Interviewer: The target is a KGK family protein from Nostocaceae, possibly a single domain of it: MKNKCILLDCVDDVVLFEKDTYKISRLRELLIQQFIKKWRQEIRTYKTQLTNDSVGSLFANISAGDESIPFSEVKLNAVKDCQVLKADGRGWQKGKLEIQIFIYPNINERNNLVIEFYPYEPI

The starting binder is a nanobody: EVQLAESGGGLVEPGGSLRLSCAASGRTSEIYEMGWGRQAPGKQRELVATITNDGSTNYVDSVKGRFTISRDNAKNTVYLQMNSLKPEDTAVYYCNAVSIYGGYEWLFSWGQGTQVTVSS

Here is the predicted structure of the unmutated complex.
């Protein structure tokens, strides 16, 4: 990858997916809120409907026999085609948006969202 | 970061009411959402009710219509009004906050908990 744009610092940057446009700050907000909602979503089993486990609790650890091995980091990665309009006069640039979510379920670290743009054409 | 202090737990008869309070202190300006979870003996902690900074609320089905979450932004305090209490509501109730920093980072915070016991 030749270039990345840290869209987090560009207040006037706009991202277009097929039909919808977003200011980058609004897109971050929506993604974080949607992730929190999914992470906290209740898990139900067919038999009980009484389970109180959340999606996030599944990623606290993994078992190996009698050992419980806690996860220190959970990473989610997504890529989506988009266009970006920067306030530099070049117009819309086609490329891909990479969205990375980092979660630290067992340590007191801030979870974070990283959004990078990779143009298809070199600048 | 954020410290959370719960109060208002106790022993109550079935059908009774309690009001829980949670005061947030420390770095409170970044709090996006506050809420309540509970943990019954032998079970994992579950979220019960949440309220965002814009006033949107969410409830687990088992408490809808009986529990009401509310927020006093001036005091950085969230309340859980619990009505029509049932023995199955017996649990340690934990205050929760989600802080969002700079639009890129977030942290889940939990309090120490307050016991609610519903028994005749």
């Amino acid at each position: 990858m030749k270039n990345k744009c840290i869209l987090l610092d560009c207040v006037d940057d706009v991202v277009l997916f097929e039909k919808d446009t977003y200011k980058i700050s609004r897109l971050r907000e929506l993604l974080i809120q949607q992730f929190i909602k999914k992470w906290r979503q209740e898990i139900r089993t067919y038999k009980t409907q009484l389970t109180n486990d959340s999606v996030g609790s599944l990623f606290a650890n993994i078992s190996a026999g009698d050992e419980s091995i806690p996860f220190s980091e959970v990473k989610l990665n997504a890529v989506k085609d988009c266009q970006v309009l920067k306030a530099d006069g070049r117009g819309w640039q086609k490329g891909k948006l990479e969205i990375q979510i980092f979660i630290y379920p067992n340590i007191n670290e801030r979870n974070n969202l990283v959004i990078e743009f990779y143009p298809y054409e070199p600048i | 970061e954020v410290q959370l202090a719960e109060s208002g737990g106790g022993l109550v008869e079935p059908g009774g009411s309690l009001r829980l309070s949670c005061a947030a202190s420390g770095r409170t300006s970044e709090i996006y959402e506050m809420g309540w979870g509970r943990q019954a003996p032998g079970k994992q902690r579950e979220l019960v009710a949440t309220i965002t900074n814009d006033g949107s609320t969410n409830y687990v089905d088992s408490v809808k219509g009986r529990f009401t979450i509310s927020r006093d932004n001036a005091k950085n305090t969230v309340y859980l009004q619990m009505n029509s209490l049932k023995p199955e509501d017996t649990a340690v109730y934990y205050c929760n906050a989600v802080s969002i920093y700079g639009g890129y980072e977030w942290l889940f915070s939990w309090g120490q908990g307050t016991q609610v016991t519903v028994s005749s």

How does it sit?

Designer: Every structure here is computed, and every verdict on binding comes from assessing a modelled interface, with nothing measured. Numbering runs sequentially along each chain. The nanobody's CDR3 loop lies against a hydrophobic patch formed by a target helix and neighbouring strands. Its Glu33, Asp61 and Glu105 form salt bridges with the target's Arg40, Arg44 and Arg110, respectively.

Interviewer: What does Leu107Phe do in CDR3?

Designer: It is predicted to be harmless. Leucine rests against the target's Arg110, and the larger ring also reaches Asn108 and Glu109. Extra hydrophobic surface seems to earn little on this polar loop, and the parent sequence stays.

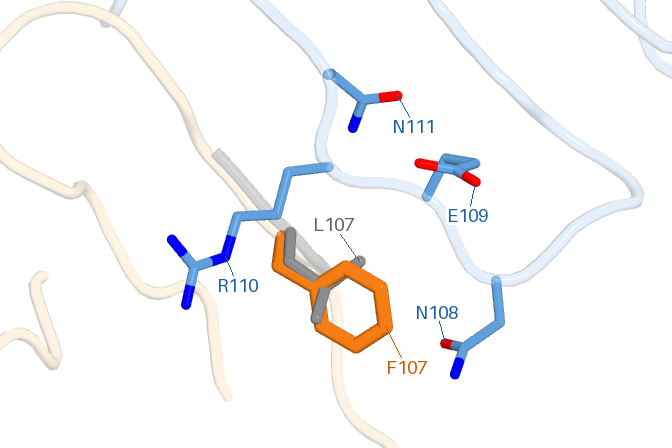
Leu107Phe beside target Asn108, Glu109 and Arg110, with the old side chain gray, the new one orange and target residues blue. Dashes in these pictures mark polar contacts in a single prediction; some don't hold up in repeat predictions, and the text doesn't count them.

Interviewer: And Val98Leu with Phe108Ile, both in CDR3?

Designer: There is no predicted change, so neither is kept. Leucine touches the target's Ile36 as valine does, while isoleucine gives up the ring's contacts with target Trp39 and Arg40. The binder's Tyr32 and Ile100 also lose some packing. Those contacts may be dispensable, though one swap could mask the other.

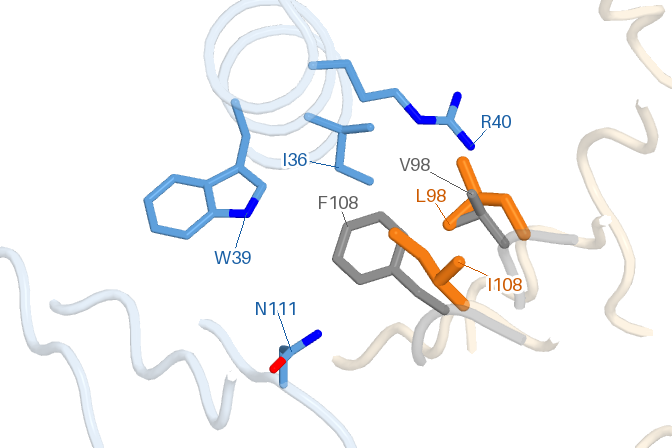
Val98Leu and Phe108Ile with target Ile36, Trp39 and Arg40.

Interviewer: What about Tyr104Arg, in the same loop?

Designer: That variant is a better predicted binder and becomes the parent sequence. Tyrosine offers a backbone hydrogen bond to the target's Leu113. Arginine keeps it, adds a salt bridge to target Asp9 and lies along Arg28. The new charge pair probably outweighs repulsion between the two arginines.

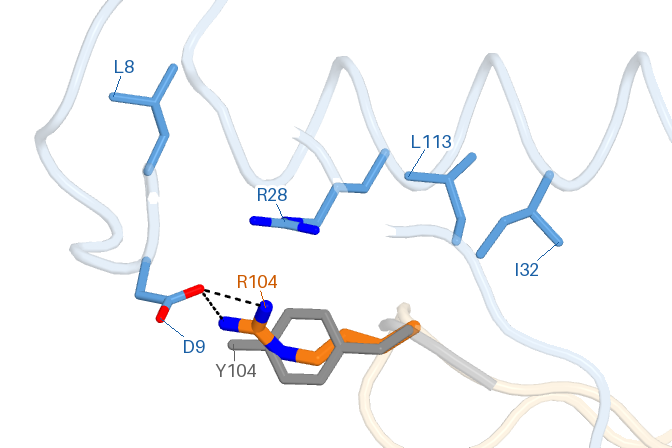
Tyr104Arg among target Asp9, Arg28 and Leu113.

Interviewer: How does Thr50Val fare in CDR2?

Designer: It is predicted to be tolerated, but isn't adopted. The two side chains are similar in shape and only graze the target's Arg40, so trading a hydroxyl for a methyl apparently matters little.

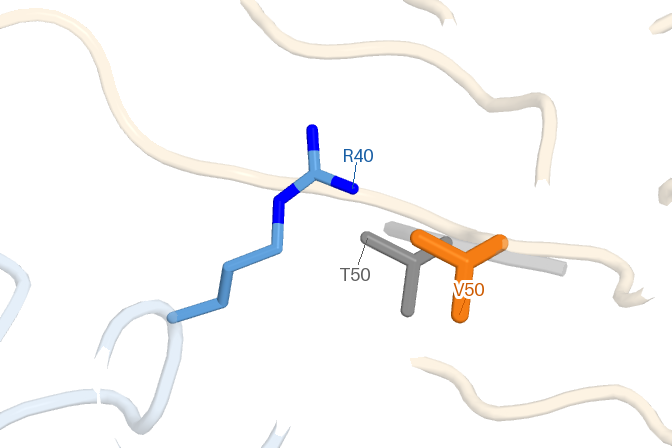
Thr50Val near target Arg40.

Interviewer: Suppose CDR3 takes Gly103His and Leu107Arg together?

Designer: The variant ties with the parent sequence in silico and is set aside. Glycine skims the target's Arg28 and Ile32, whereas histidine rests on Arg28 and Glu29. Arginine replaces leucine's packing with a hydrogen bond to target Asn108, but brings positive charge near Arg110. These effects may cancel, or may all be small.

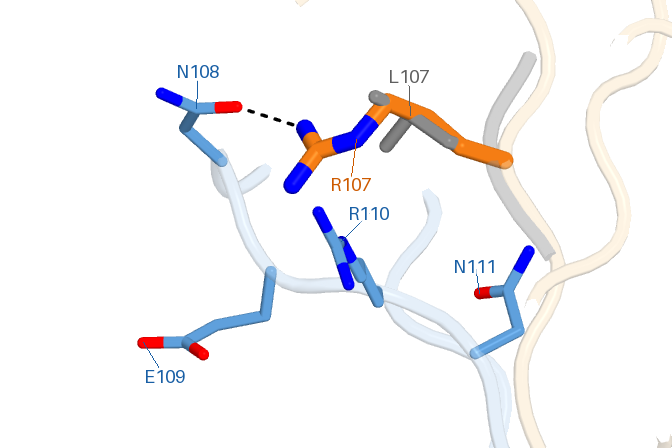
Leu107Arg beside target Asn108, Glu109 and Arg110.

Interviewer: What happens with Gly103Glu alone?

Designer: There is neither a predicted gain nor a loss, and glycine stays. Glutamate turns a glancing contact into a salt bridge with the target's Arg28 and touches Ser25. A charge pair at the edge of an interface competes with water, which may be why it adds so little.

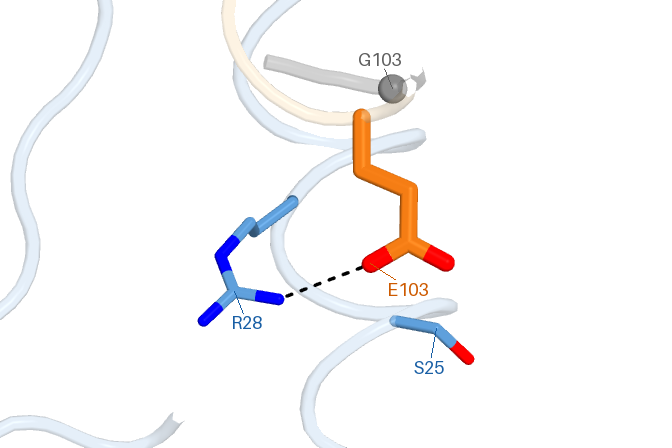
Gly103Glu with target Ser25 and Arg28.

Interviewer: And Ile100Pro, also in CDR3?

Designer: That is predicted to be severely damaging, and it is dropped. Isoleucine packs against Ile32 and Ile36 on the target's helix, while the proline variant has no reliable docked arrangement. Proline both shortens the hydrophobic reach and constrains the backbone, and either could be responsible.

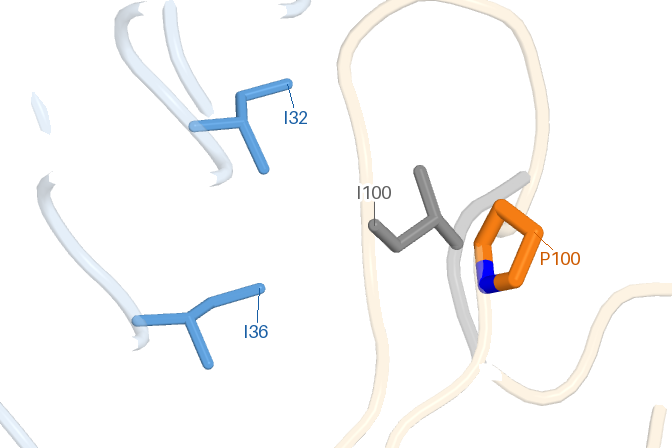
Ile100Pro with target Ile32 and Ile36.

Interviewer: What does Trp106Phe do to CDR3?

Designer: It is predicted to be tolerated, though tryptophan stays. Tryptophan nestles among the target's Ile32, Phe35, Ile36, Ile101, Ile103, Asn111, Asn112 and Leu113. Phenylalanine loses touch with Ile36, Asn112 and Leu113, but keeps the rest, including the backbone hydrogen bonds to Asn111. A smaller aromatic ring seems to fill enough of the pocket.

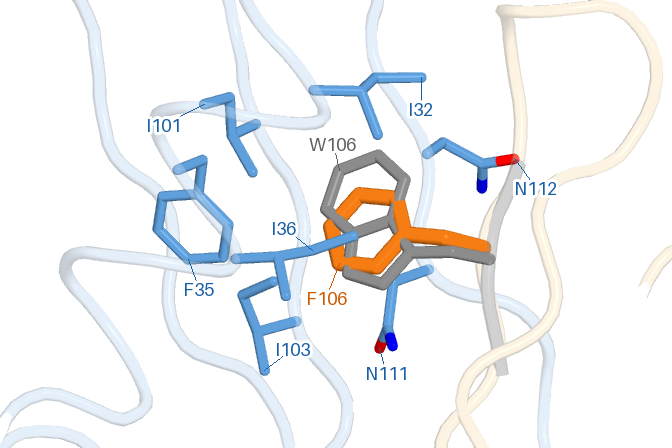
Trp106Phe among target Ile32, Phe35, Ile36, Ile101, Ile103 and Asn111.

Interviewer: How about Ile100Trp together with Trp106Ser?

Designer: The result is a far poorer predicted binder, and both swaps are discarded. The original residues cover the target's hydrophobic patch, and the variant finds no convincing placement. Serine could leave the pocket empty and tryptophan could crowd the helix, but the pair doesn't separate those explanations.

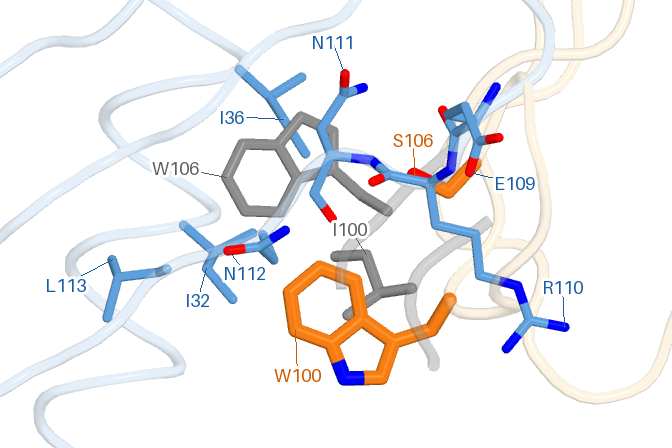
Ile100Trp and Trp106Ser laid onto the parent sequence's pose, near target Ile32, Ile36 and Asn111.

Interviewer: What comes of Phe108Arg in CDR3?

Designer: A large predicted gain, making this the new parent sequence. Phenylalanine packs against the target's Trp39 and Arg40. Arginine loses that packing and sits close to Arg40, which should ordinarily repel it. The binder's Glu33 now packs against Arg40 as well as pairing with its charge, so a local rearrangement may help, but the contacts don't really explain the gain.

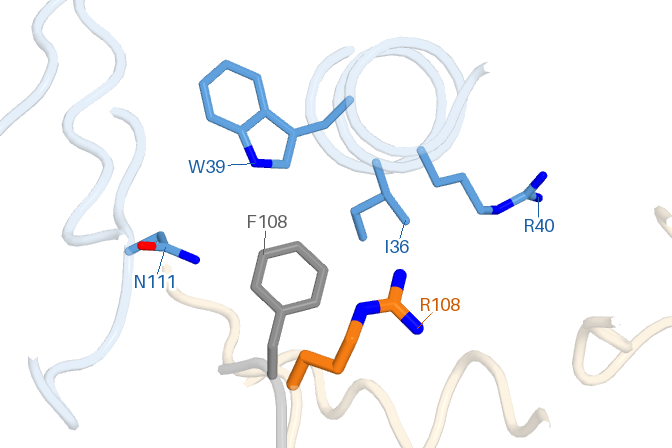
Phe108Arg beside target Trp39 and Arg40.

Interviewer: And Thr50Val combined with Leu107Gln?

Designer: This variant outperforms the parent sequence in silico, and both swaps carry forward. Position 50 now rests against the target's Arg40, with either threonine or valine. Glutamine keeps leucine's contact with target Arg110 and adds a hydrogen bond to Asn108, while the binder's Glu105 loses touch with target Asn112. An amide suits that polar loop, but neither swap appears alone on this background, so the credit stays with the pair.

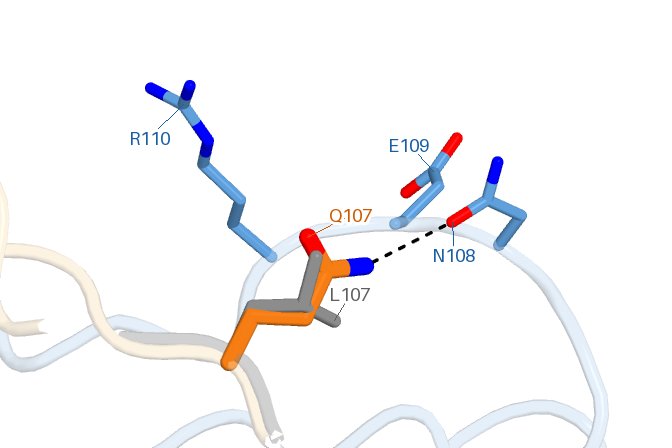
Leu107Gln with target Asn108, Glu109 and Arg110.

Interviewer: What about Tyr32Ser in CDR1 with Thr52Tyr in CDR2?

Designer: It underperforms badly in silico and isn't kept. The binder's Tyr32 lies on target Gln33 and Ile36, where serine makes no lasting contact. Position 52 only brushes the target's Arg40, before and after. The binder's Glu33, Leu47 and Val50 all stop packing on Arg40, and new contacts form with target Leu50. That suggests the nanobody shifts, though either swap could cause it.

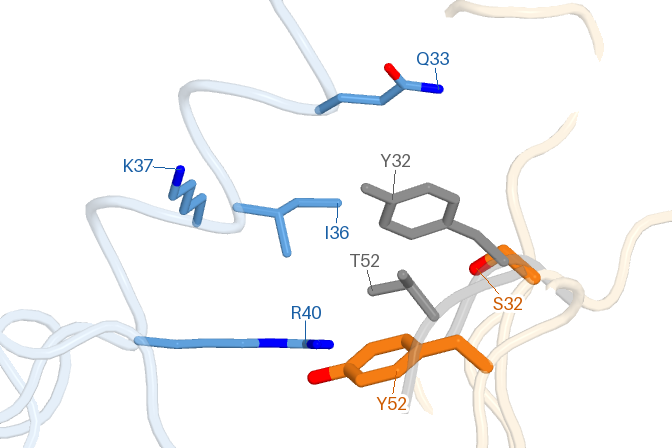
Tyr32Ser and Thr52Tyr with target Gln33, Ile36 and Arg40.

Interviewer: How does Glu33Trp do in CDR1?

Designer: It brings a large predicted loss, so glutamate stays. Glutamate packs against the target's Arg40 and forms a salt bridge with it. With tryptophan, the complex can't be modelled confidently. Losing the negative charge, adding bulk, or both may unsettle the site.

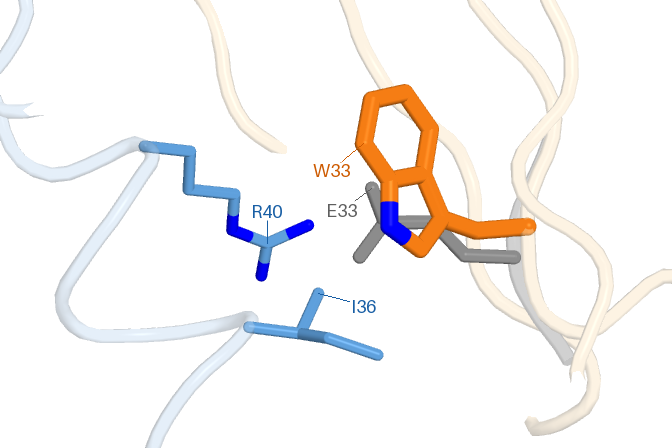
Glu33Trp near target Ile36 and Arg40.

Interviewer: And Arg104Lys, back in CDR3?

Designer: That is predicted to be harmless, and the parent sequence is unchanged. Lysine preserves the salt bridge to target Asp9, the packing on Arg28 and the backbone bond to Leu113. This supports the idea that a long, positive side chain is what suits the position.

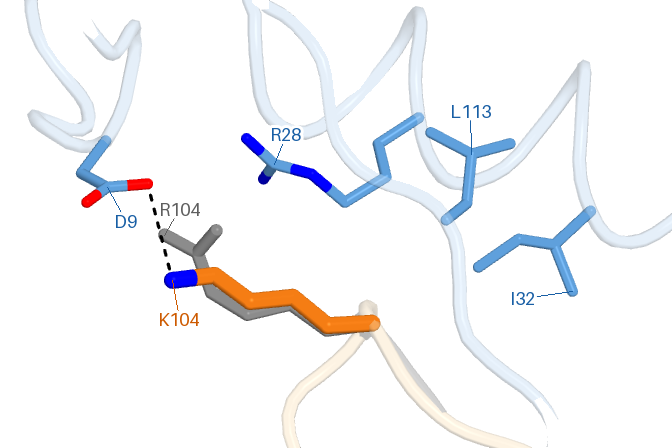
Arg104Lys among target Asp9, Arg28 and Leu113.

Interviewer: What does Gln107Phe change?

Designer: Predicted binding holds level, and glutamine remains. The ring gives up the hydrogen bond to the target's Asn108 and packs on Glu109 and Arg110, while the binder's Glu105 regains contact with target Asn112. So that hydrogen bond looks replaceable, and is a doubtful explanation for the earlier gain.

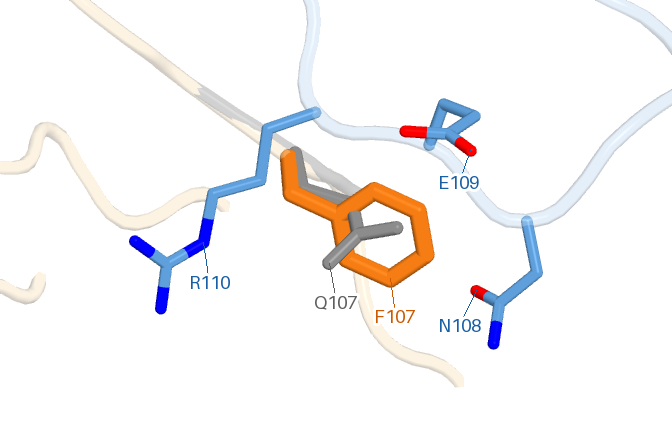
Gln107Phe beside target Asn108, Glu109 and Arg110.

Interviewer: What of Thr52Val in CDR2 with Gly103Asn in CDR3?

Designer: The pair is predicted to be tolerated, without displacing the parent sequence. Valine, like threonine, hardly reaches the target's Arg40. Asparagine settles against target Arg28 and Glu29, where glycine has little contact. As with histidine and glutamate, there seems to be room but little reward.

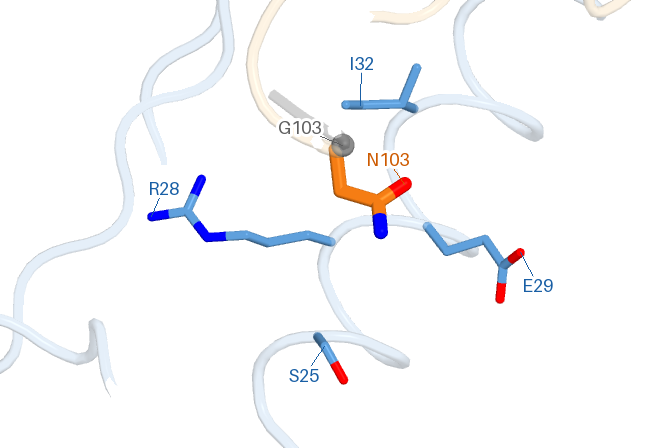
Gly103Asn near target Arg28 and Glu29.

Interviewer: And Val98Arg in CDR3?

Designer: It is predicted to be very harmful and is left out. Valine's contact with the target's Ile36 gives way to an arginine pressed against Arg40, and the binder's Glu33 and Leu47 lose their packing there. Repulsion alone is an incomplete explanation, given the binder's Arg108 nearby. More likely, a long charged chain fits poorly where compact valine or leucine meets the helix.

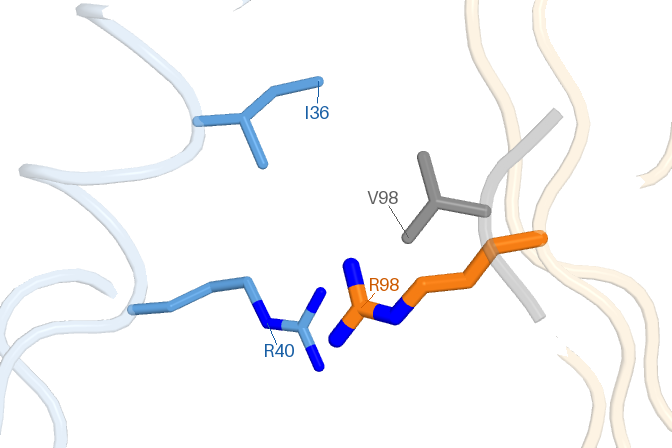
Val98Arg with target Ile36 and Arg40.

Interviewer: Which design comes out best overall?

Designer: The one carrying Thr50Val, Tyr104Arg, Leu107Gln and Phe108Arg, a far better predicted binder than the start, with a confidently modelled interface: EVQLAESGGGLVEPGGSLRLSCAASGRTSEIYEMGWGRQAPGKQRELVAVITNDGSTNYVDSVKGRFTISRDNAKNTVYLQMNSLKPEDTAVYYCNAVSIYGGREWQRSWGQGTQVTVSS

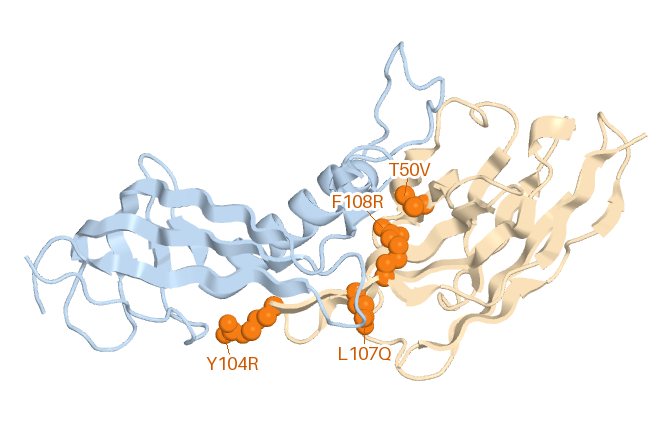
The final complex, with the target pale blue, the binder pale orange and the changed side chains as orange spheres.

Interviewer: So what does this target want from a binder?

Designer: The predictions favor hydrophobic cover for its patch around Ile32, Phe35 and Ile36: a compact aliphatic residue at binder position 98, isoleucine at 100 and an aromatic ring at 106. They favor arginine or lysine at binder position 104, facing target Asp9, and glutamate at 33, facing target Arg40. Arginine at binder position 108 is strongly favored, for unclear reasons. Valine at 50 with glutamine at 107 is favored as a pair, though 107, like 103, accepts varied side chains.

The swaps to avoid, by these predictions, are Ile100Pro, Val98Arg and Glu33Trp, along with the pairs Ile100Trp with Trp106Ser and Tyr32Ser with Thr52Tyr. Preserving the fit along the target's helix and around its Arg40 appears to matter more than adding contacts at the edges.